# Nanobody variants against a cyanobacterial DUF4326 protein

The target is a DUF4326 domain-containing protein from Cyanophyceae.

Target sequence: MLKVVNGKRSGFIGKDVIYIGRANRYHCLSESVLRNQFVIGSDGNRDEVIEKYRRWLWLQVKAGLNGQNHQVFQEIVIISQLVKASAEIKLACYCVPEKCHGDVIKRCIEWMIESGI

Starting nanobody, numbered sequentially along its chain: EVQLVESGGGVVQPGGSLRLSCAASGFSISTSVSYWYRQAAGIERELIARIDGFGTTTYVDSVKGRFTISRDNSENTMYLQMNSLRAEDTGLYYCAKILIGDHPFSSRKIWGQGTLVTVSS

Folding the sequences together gives this model.
């Protein structure tokens, strides 16, 4: 259904693949609006960074649900619609098997589908 | 205290029209997603229409072109206009609302008590 994958192993590009990382010149990847803006170290440890991302994404999604259309919310809605309509959608990052912001995006999409949003 | 109250149900002949109302209290009808469901005797409750925070509407195929969901934010009320009613539209009609929770990716759905629509000759 929806998976977080390591793009170095599964690929970063494809119609069922959505890149969620920062700009990467070596792989010719543009920055995702869903990128994790929080940096391990300056913004905390891995768990703290992921929690900051979770709260940030939640604010974007709440604003969107209340009619404040934003690029981040538009991307979340697009992914949700693809997941509803399609076999398997892959969120490509560099982190797997380590946890990352991709896990937050996955949970957000699952919550939207489960809630009928 | 949060509440949804439906009204406007009744008896109508095939081909007739009804307008259902869903009055919200304790929260704003304009936020997040609102729904109309119906339940015929012996059948599971069926989603028939939804409206989101942008005002975008979607419908199940069986009611498209006949039913219209709308809302009036100044009255904090959602509506279902039902036209060209058929015997198979008979049932209890419920409104429902997603209330967005305080913590990430949390919500709860609240329901009205239902209003009865009977389509008979």
């Amino acid at each position: 259904m929806l998976k977080v994958v390591n793009g170095k192993r599964s690929g970063f590009i494809g119609k069922d693949v959505i890149y969620i990382g920062r700009a990467n010149r070596y792989h010719c990847l543009s920055e995702s609006v869903l990128r994790n803006q929080f940096v391990i170290g300056s913004d905390g440890n891995r768990d703290e960074v992921i929690e900051k991302y979770r709260r940030w994404l939640w604010l974007q999604v709440k604003a969107g649900l209340n009619g404040q259309n934003h690029q981040v919310f538009q991307e979340i809605v697009i992914i949700s619609q693809l997941v509803k309509a399609s076999a398997e959608i892959k969120l490509a990052c560099y982190c797997v098997p380590e946890k990352c912001h991709g896990d937050v995006i996955k949970r957000c999409i699952e919550w939207m589908i489960e809630s009928g949003i | 205290e949060v509440q949804l109250v439906e009204s406007g149900g009744g008896v109508v002949q095939p081909g007739g029209s009804l307008r259902l109302s869903c009055a919200a209290s304790g929260f704003s009808i304009s936020t997040s997603v609102s729904y109309w469901y119906r339940q015929a005797a012996g059948i599971e409750r069926e989603l028939i229409a939804r409206i989101d925070g942008f005002g975008t509407t979607t419908y199940v195929d069986s009611v498209k072109g006949r039913f219209t969901i709308s809302r009036d934010n100044s009255e904090n009320t959602m509506y279902l206009q039902m036209n060209s009613l058929r015997a198979e539209d008979t049932g209890l009609y419920y409104c429902a609302k997603i209330l967005i929770g305080d913590h990430p990716f949390s919500s709860r759905k609240i329901w009205g008590q239902g209003t009865l629509v009977t389509v008979s000759s």

All structures and binding changes here are computed predictions rather than measurements.

## The far end of CDR3 and the CDR1–CDR2 edge

In the binder's CDR3, S106 grazes target W58 and W111, while S107 rests on W111 and hydrogen-bonds to it and to target S115. In what direction, if any, would S106->E with S107->P move binding?

Sharply downward, by prediction, so the starting design remains the incumbent, the best so far. The mutant cannot be placed reliably on the target. Proline removes a hydroxyl and constrains the backbone, which may disrupt the loop, but the added charge could also contribute.

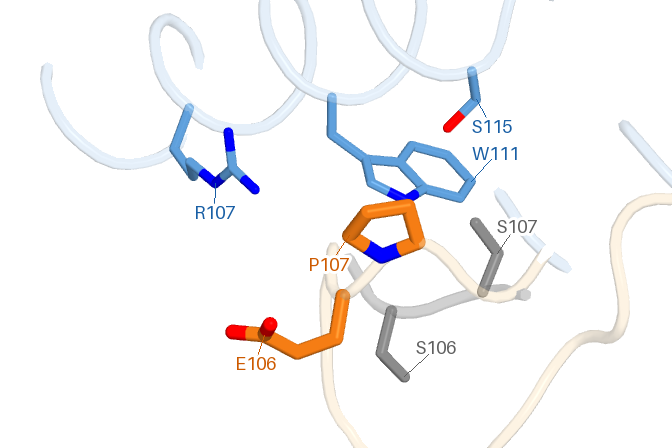
S106->E and S107->P near target R107, W111 and S115, with old side chains gray, new ones orange and target residues blue. Throughout, dashed lines are the polar contacts of just the one model drawn; the text follows the consensus of the predictions, so the two can differ.

Binder S32 in CDR1 hydrogen-bonds through its backbone to target L65 and N66, and F54 in CDR2 lies against target G64, G67, Q68, N69 and F73. Does S32->G with F54->R damage the interface?

No, predicted binding holds, and the incumbent stays. Glycine keeps the backbone bonds, while arginine packs only against target G67. New bonds from binder G101 to target W58 and K62, and from binder D102 to K62, may offset the lost packing.

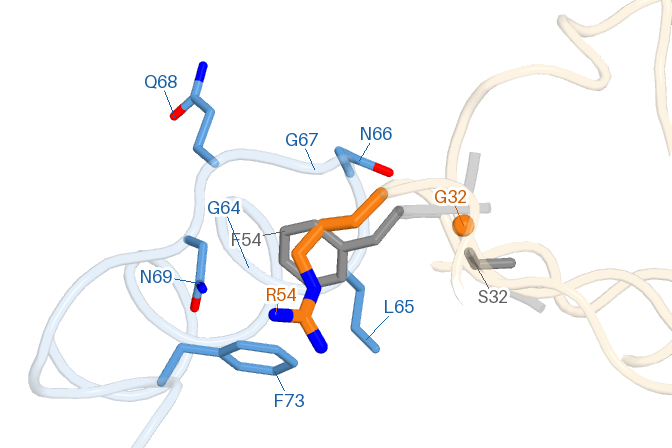
S32->G and F54->R beside target G64 through N69 and F73.

Binder F54 thus still covers the patch around target G67, and binder S106 skims target W58 and W111. Would swapping the incumbent for the mutant with F54->G and S106->T improve the design?

Yes, a predicted improvement, and both edits carry forward. G54 hardly reaches target G67, and T106 is as peripheral as the serine was. The contacts do not explain the gain, and neither edit can be credited alone.

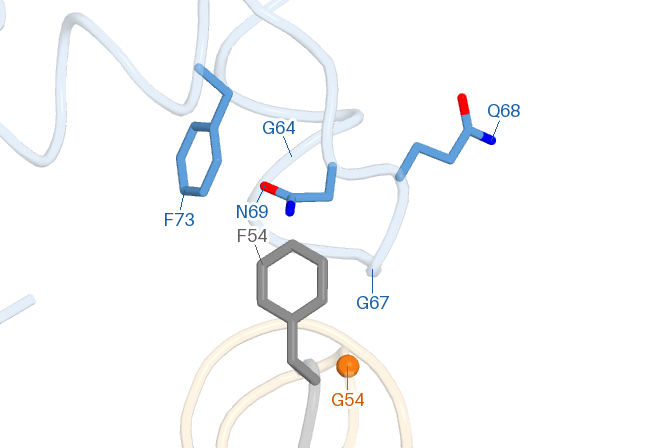
F54->G beside target G64, G67, Q68, N69 and F73.

Binder S32 still offers its backbone to target L65 and N66. What is the verdict on S32->G alone?

Neutral in the prediction, so serine stays. The bond to target N66 survives, though the bond to L65 and binder T31's packing on N66 disappear. Those lost contacts seem to matter little.

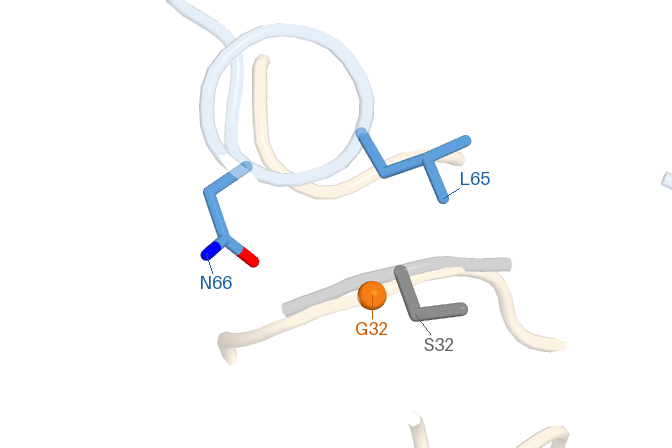
S32->G next to target L65 and N66.

## CDR3 against the target's helices

Binder F105 sits among target L57, W58, V104, C108 and W111, with a backbone hydrogen bond to W111. How would F105->L change engagement with the target?

It greatly weakens predicted engagement and is dropped. No dependable binding pose emerges. Leucine is hydrophobic too, so this pocket probably needs the size and flat face of an aromatic ring.

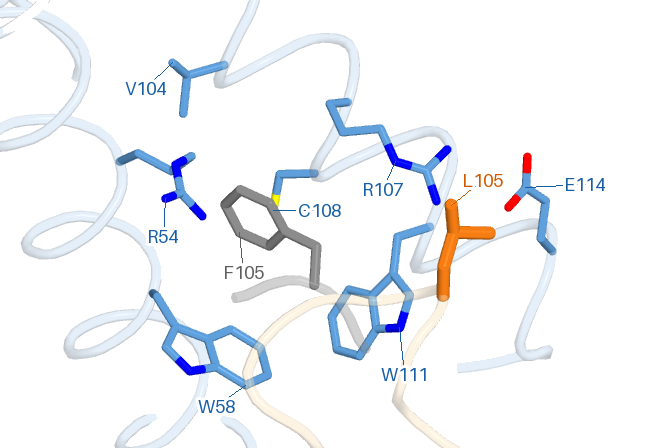
F105->L, laid onto the earlier design's pose, among target residues including W58, V104, C108 and W111.

## Around target L65 to G67

Binder G54 makes only glancing contact with target G67. Which way, if any, would G54->S move binding?

Neither way; predicted binding stays put, and glycine is retained. Serine also just brushes G67, suggesting that a small side chain fits here but adds nothing.

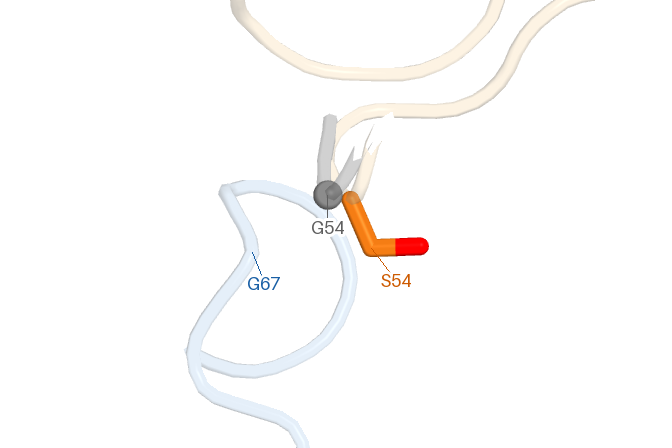
G54->S beside target G67.

Binder T31 in CDR1 rests on target N66, and G53 in CDR2 lightly meets target L65, N66 and G67. Does T31->N with G53->Q harm the interface?

Yes, binding is expected to suffer, and the incumbent stands. Q53 packs against target L65, but N31 only grazes L65 and N66, and binder S32 loses its bond to N66. Added bulk at 53 may displace CDR1, although the paired edits leave the cause open.

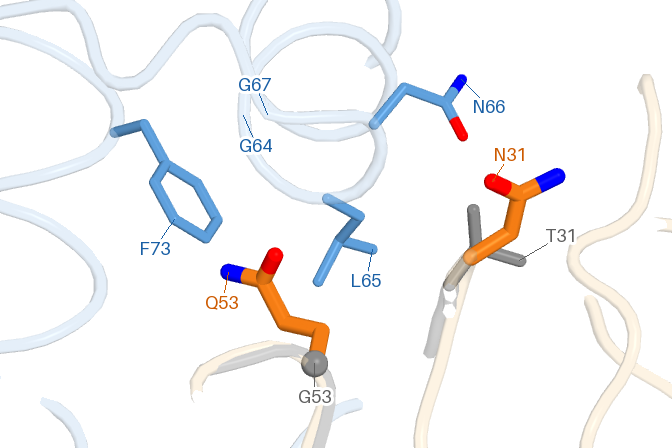
T31->N and G53->Q near target G64 through G67 and F73, with the old binder laid onto the new pose.

## The rim of CDR3

Binder H103 lies at the fringe of target W58. Would trading the incumbent for the H103->R mutant be an improvement?

No, it is predicted to be a lateral change and is not kept. Arginine is just as loosely associated with W58, so neither side chain appears to contribute much.

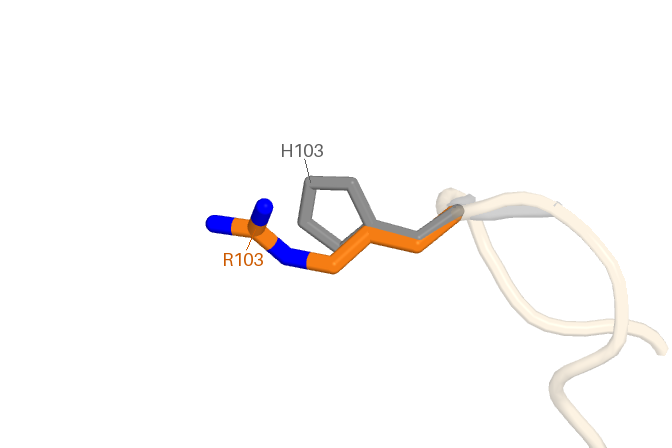
H103->R, with no target residue close enough to be drawn.

Binder H103 and T106 both skim target W58, and T106 also brushes target W111. Verdict on H103->E with T106->F?

Beneficial by prediction, making this mutant the incumbent. E103 forms a salt bridge with target R54, while F106 stays peripheral. Binder G101 gains a backbone bond to target W58, and binder D102 a salt bridge to target K62. In CDR1, T31 loses its packing on target N66, S32 loses its bond to target L65, and Y35 trades its hydrogen bond to target G116 for packing. Charge pairing plausibly helps, though neither edit is tested alone.

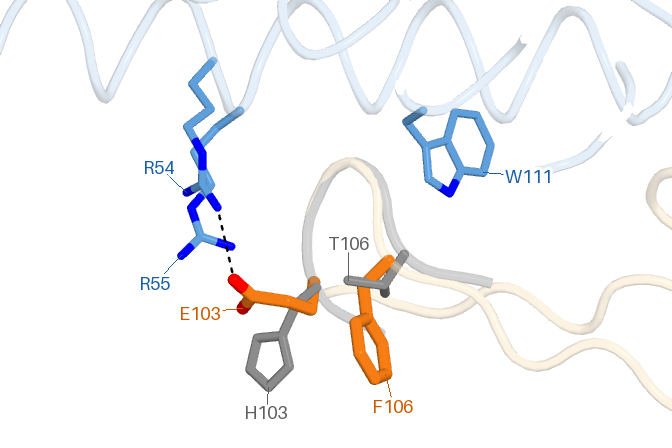
H103->E and T106->F with target R54, R55 and W111.

## CDR1 and CDR2 beside the target's loops

Binder G53 now shares a backbone hydrogen bond with target L65. How would G53->R alter engagement?

Modelled engagement weakens greatly, so glycine stays. R53 lies against target L65 and I117 and bonds to the backbone of target G116. However, binder S32 loses its bond to target N66, and binder Y35 and I100 stop packing on target G116 and K62, respectively. As with glutamine, a long side chain seems to make its own contacts at its neighbors' expense.

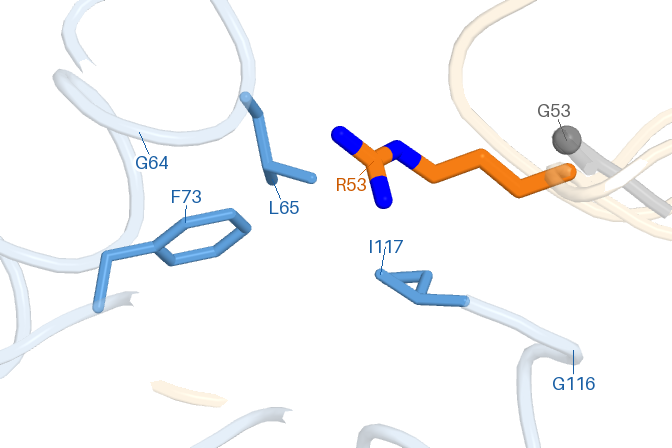
G53->R near target L65, G116 and I117, with the old binder laid onto the new pose.

Binder T31 now scarcely reaches target N66, and binder G54 skirts target L65, N66 and G67. In what direction, if any, would T31->H with G54->E shift binding?

Steeply downward in the prediction, and both edits are discarded. H31 bonds to the backbone of target L65, while E54 lies loosely near target Q81, K84 and I117. Binder F105 gains packing on target R54, but binder S32 and G53 lose their backbone bonds and Y35 its packing. This edge of the binder appears to slip, and either edit could be responsible.

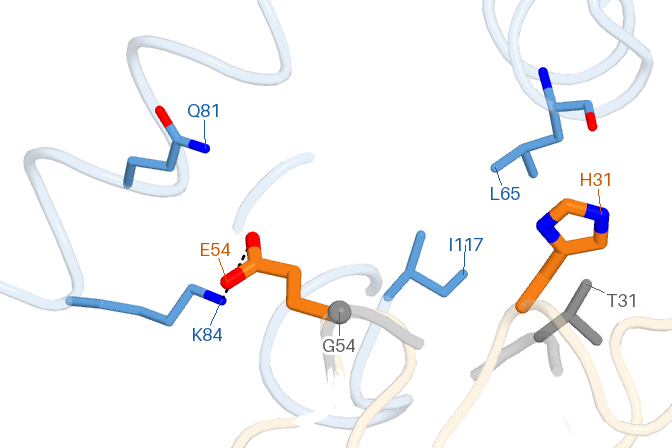
T31->H and G54->E with target L65, Q81, K84 and I117, the old binder laid onto the new pose.

## The face around target W58 and W111, and neighboring CDR1

Binder V33 in CDR1 grazes target L65 and I117, while I100 in CDR3 nestles against target W58, K62 and W111. Does V33->L with I100->V damage the interface?

No, binding is predicted to hold, and the incumbent is unchanged. L33 packs against target L65 and I117, and V100 keeps isoleucine's partners while adding L65. Binder Y35 switches back to hydrogen-bonding target G116, binder G54 bonds to target N66, and binder I98 meets target S115. These conservative edits probably preserve the hydrophobic fit, and the extra contacts bring no evident gain.

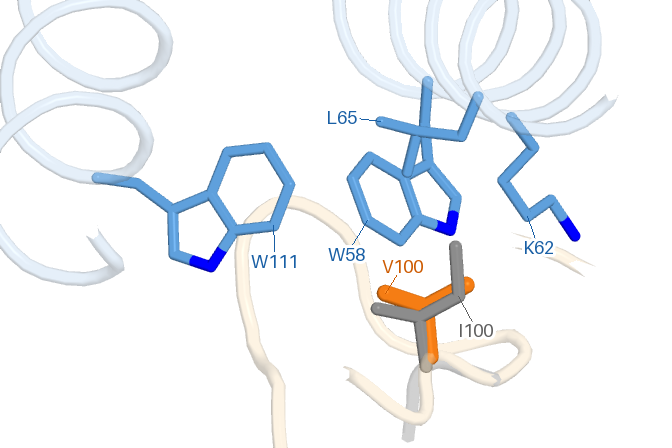
I100->V among target W58, K62, L65 and W111.

Binder P104 lies against target R54, R55 and W58. Would replacing the incumbent with the P104->W mutant improve the design?

No, it is a large predicted setback, and proline stays. The mutant has no trustworthy pose. Tryptophan may be too bulky against this helix, or the loop may need proline's rigidity to position binder F105.

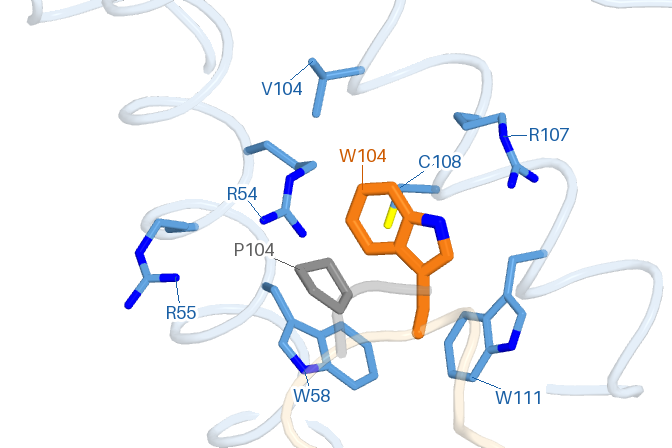
P104->W with target residues including R54, R55, W58 and W111.

Binder P104 retains those contacts, and binder F105 fills the pocket of target L57, W58, V104, R107, C108 and W111, its backbone now bonded to R107. Verdict on P104->S with F105->V?

Strongly detrimental by prediction, so neither is kept. Again no reliable complex results. Losing the aromatic ring could suffice, as the leucine mutant suggests, and serine may also loosen the turn.

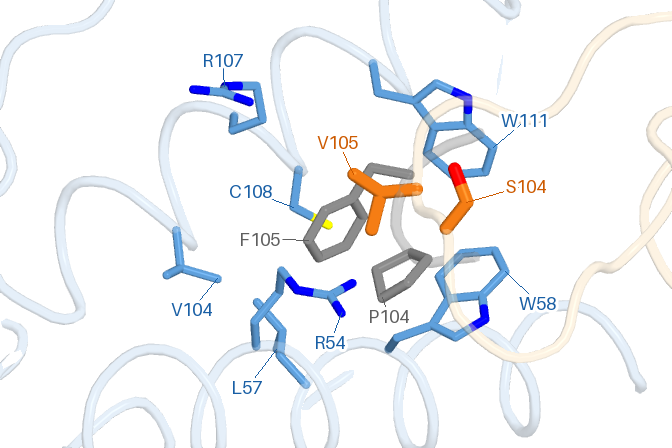
P104->S and F105->V amid target R54, L57, W58, V104, R107, C108 and W111.

Binder S32 bonds through its backbone to target N66, and binder F106 only brushes target W58 and W111. How would S32->A with F106->S change engagement?

It leaves predicted engagement about the same, and the incumbent remains. A32 keeps the bond, S106 stays marginal, and binder V33 gains packing on target I117. Both the hydroxyl at 32 and the ring at 106 look dispensable.

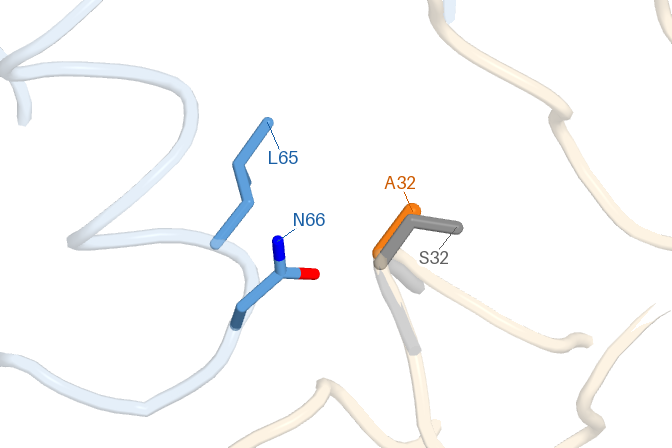
S32->A beside target L65 and N66.

Binder S32 holds that same bond, and binder I100 still leans on target W58, K62 and W111. Which way, if any, would S32->H with I100->D move binding?

Far downward, as computed, and the mutant is set aside. H32 keeps the bond to target N66, and D100 forms a salt bridge with target K62. Binder K109 gains packing on target S115, but binder D102 loses its bridge to K62, G101 its bond to target W58, and F105 its contact with target V104. A carboxylate beside tryptophans is the likelier problem, although histidine may share the blame.

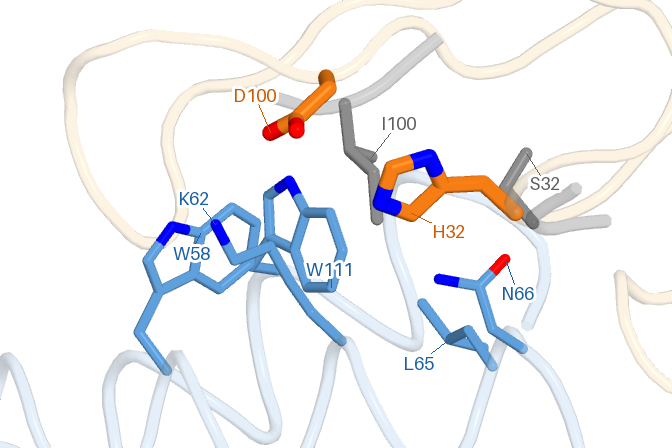
S32->H and I100->D with target W58, K62, L65, N66 and W111.

Binder I100 therefore remains against target W58, K62 and W111. Does I100->L hurt the interface?

No, it is predicted to benefit binding, and the mutant becomes the incumbent. Leucine touches the same residues, while binder S107 loses its hydrogen bond to target S115. The contacts do not explain the gain, though leucine's different branching may fit the tryptophans better.

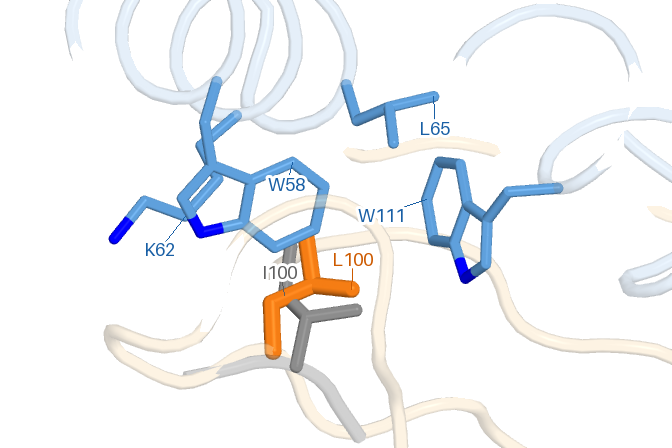
I100->L among target W58, K62, L65 and W111.

## What the target wants from a binder

The best design overall carries F54->G, I100->L, H103->E and S106->F relative to the start. Its predicted binding is far better, and its interface is modelled with confidence.

Its sequence: EVQLVESGGGVVQPGGSLRLSCAASGFSISTSVSYWYRQAAGIERELIARIDGGGTTTYVDSVKGRFTISRDNSENTMYLQMNSLRAEDTGLYYCAKILLGDEPFFSRKIWGQGTLVTVSS

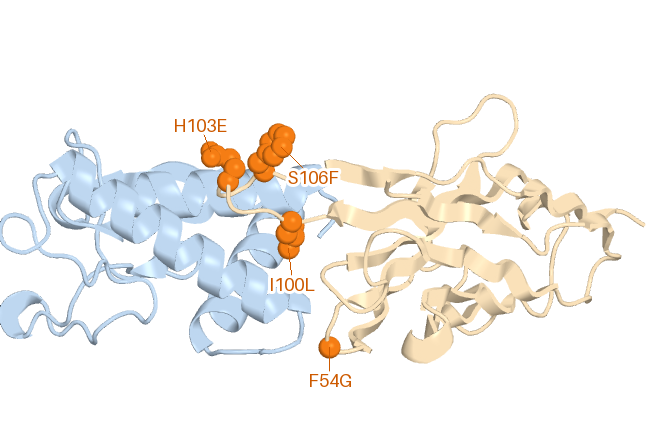
The whole final complex, with the target pale blue, the binder pale orange and side chains that differ from the start as orange spheres.

The predictions favor a CDR3 anchored around target W58 and W111. On the binder, that means aromatic F105 in the pocket, proline at 104 and an aliphatic residue at 100, where leucine does best. Binder S107 adds a hydrogen bond to W111, and acidic D102 and E103 complement target K62 and R54, although their individual worth is untested.

The other loops work largely through backbone bonds. Binder S32 and G53 meet target N66 and L65, while binder Y35 and R50 bond to the target backbone from S115 to I117. Binder V33 and I98 add hydrophobic packing on I117. Glycine is favored at binder position 53, glycine or serine serves at 54, and positions 32 and 106 tolerate several side chains.

The predictions disfavor a smaller aliphatic residue at binder position 105, tryptophan at 104 and long side chains at 53. Aspartate at 100, proline at 107, glutamate at 54 or 106, and replacements for T31 also warrant caution, though each appears only alongside another edit.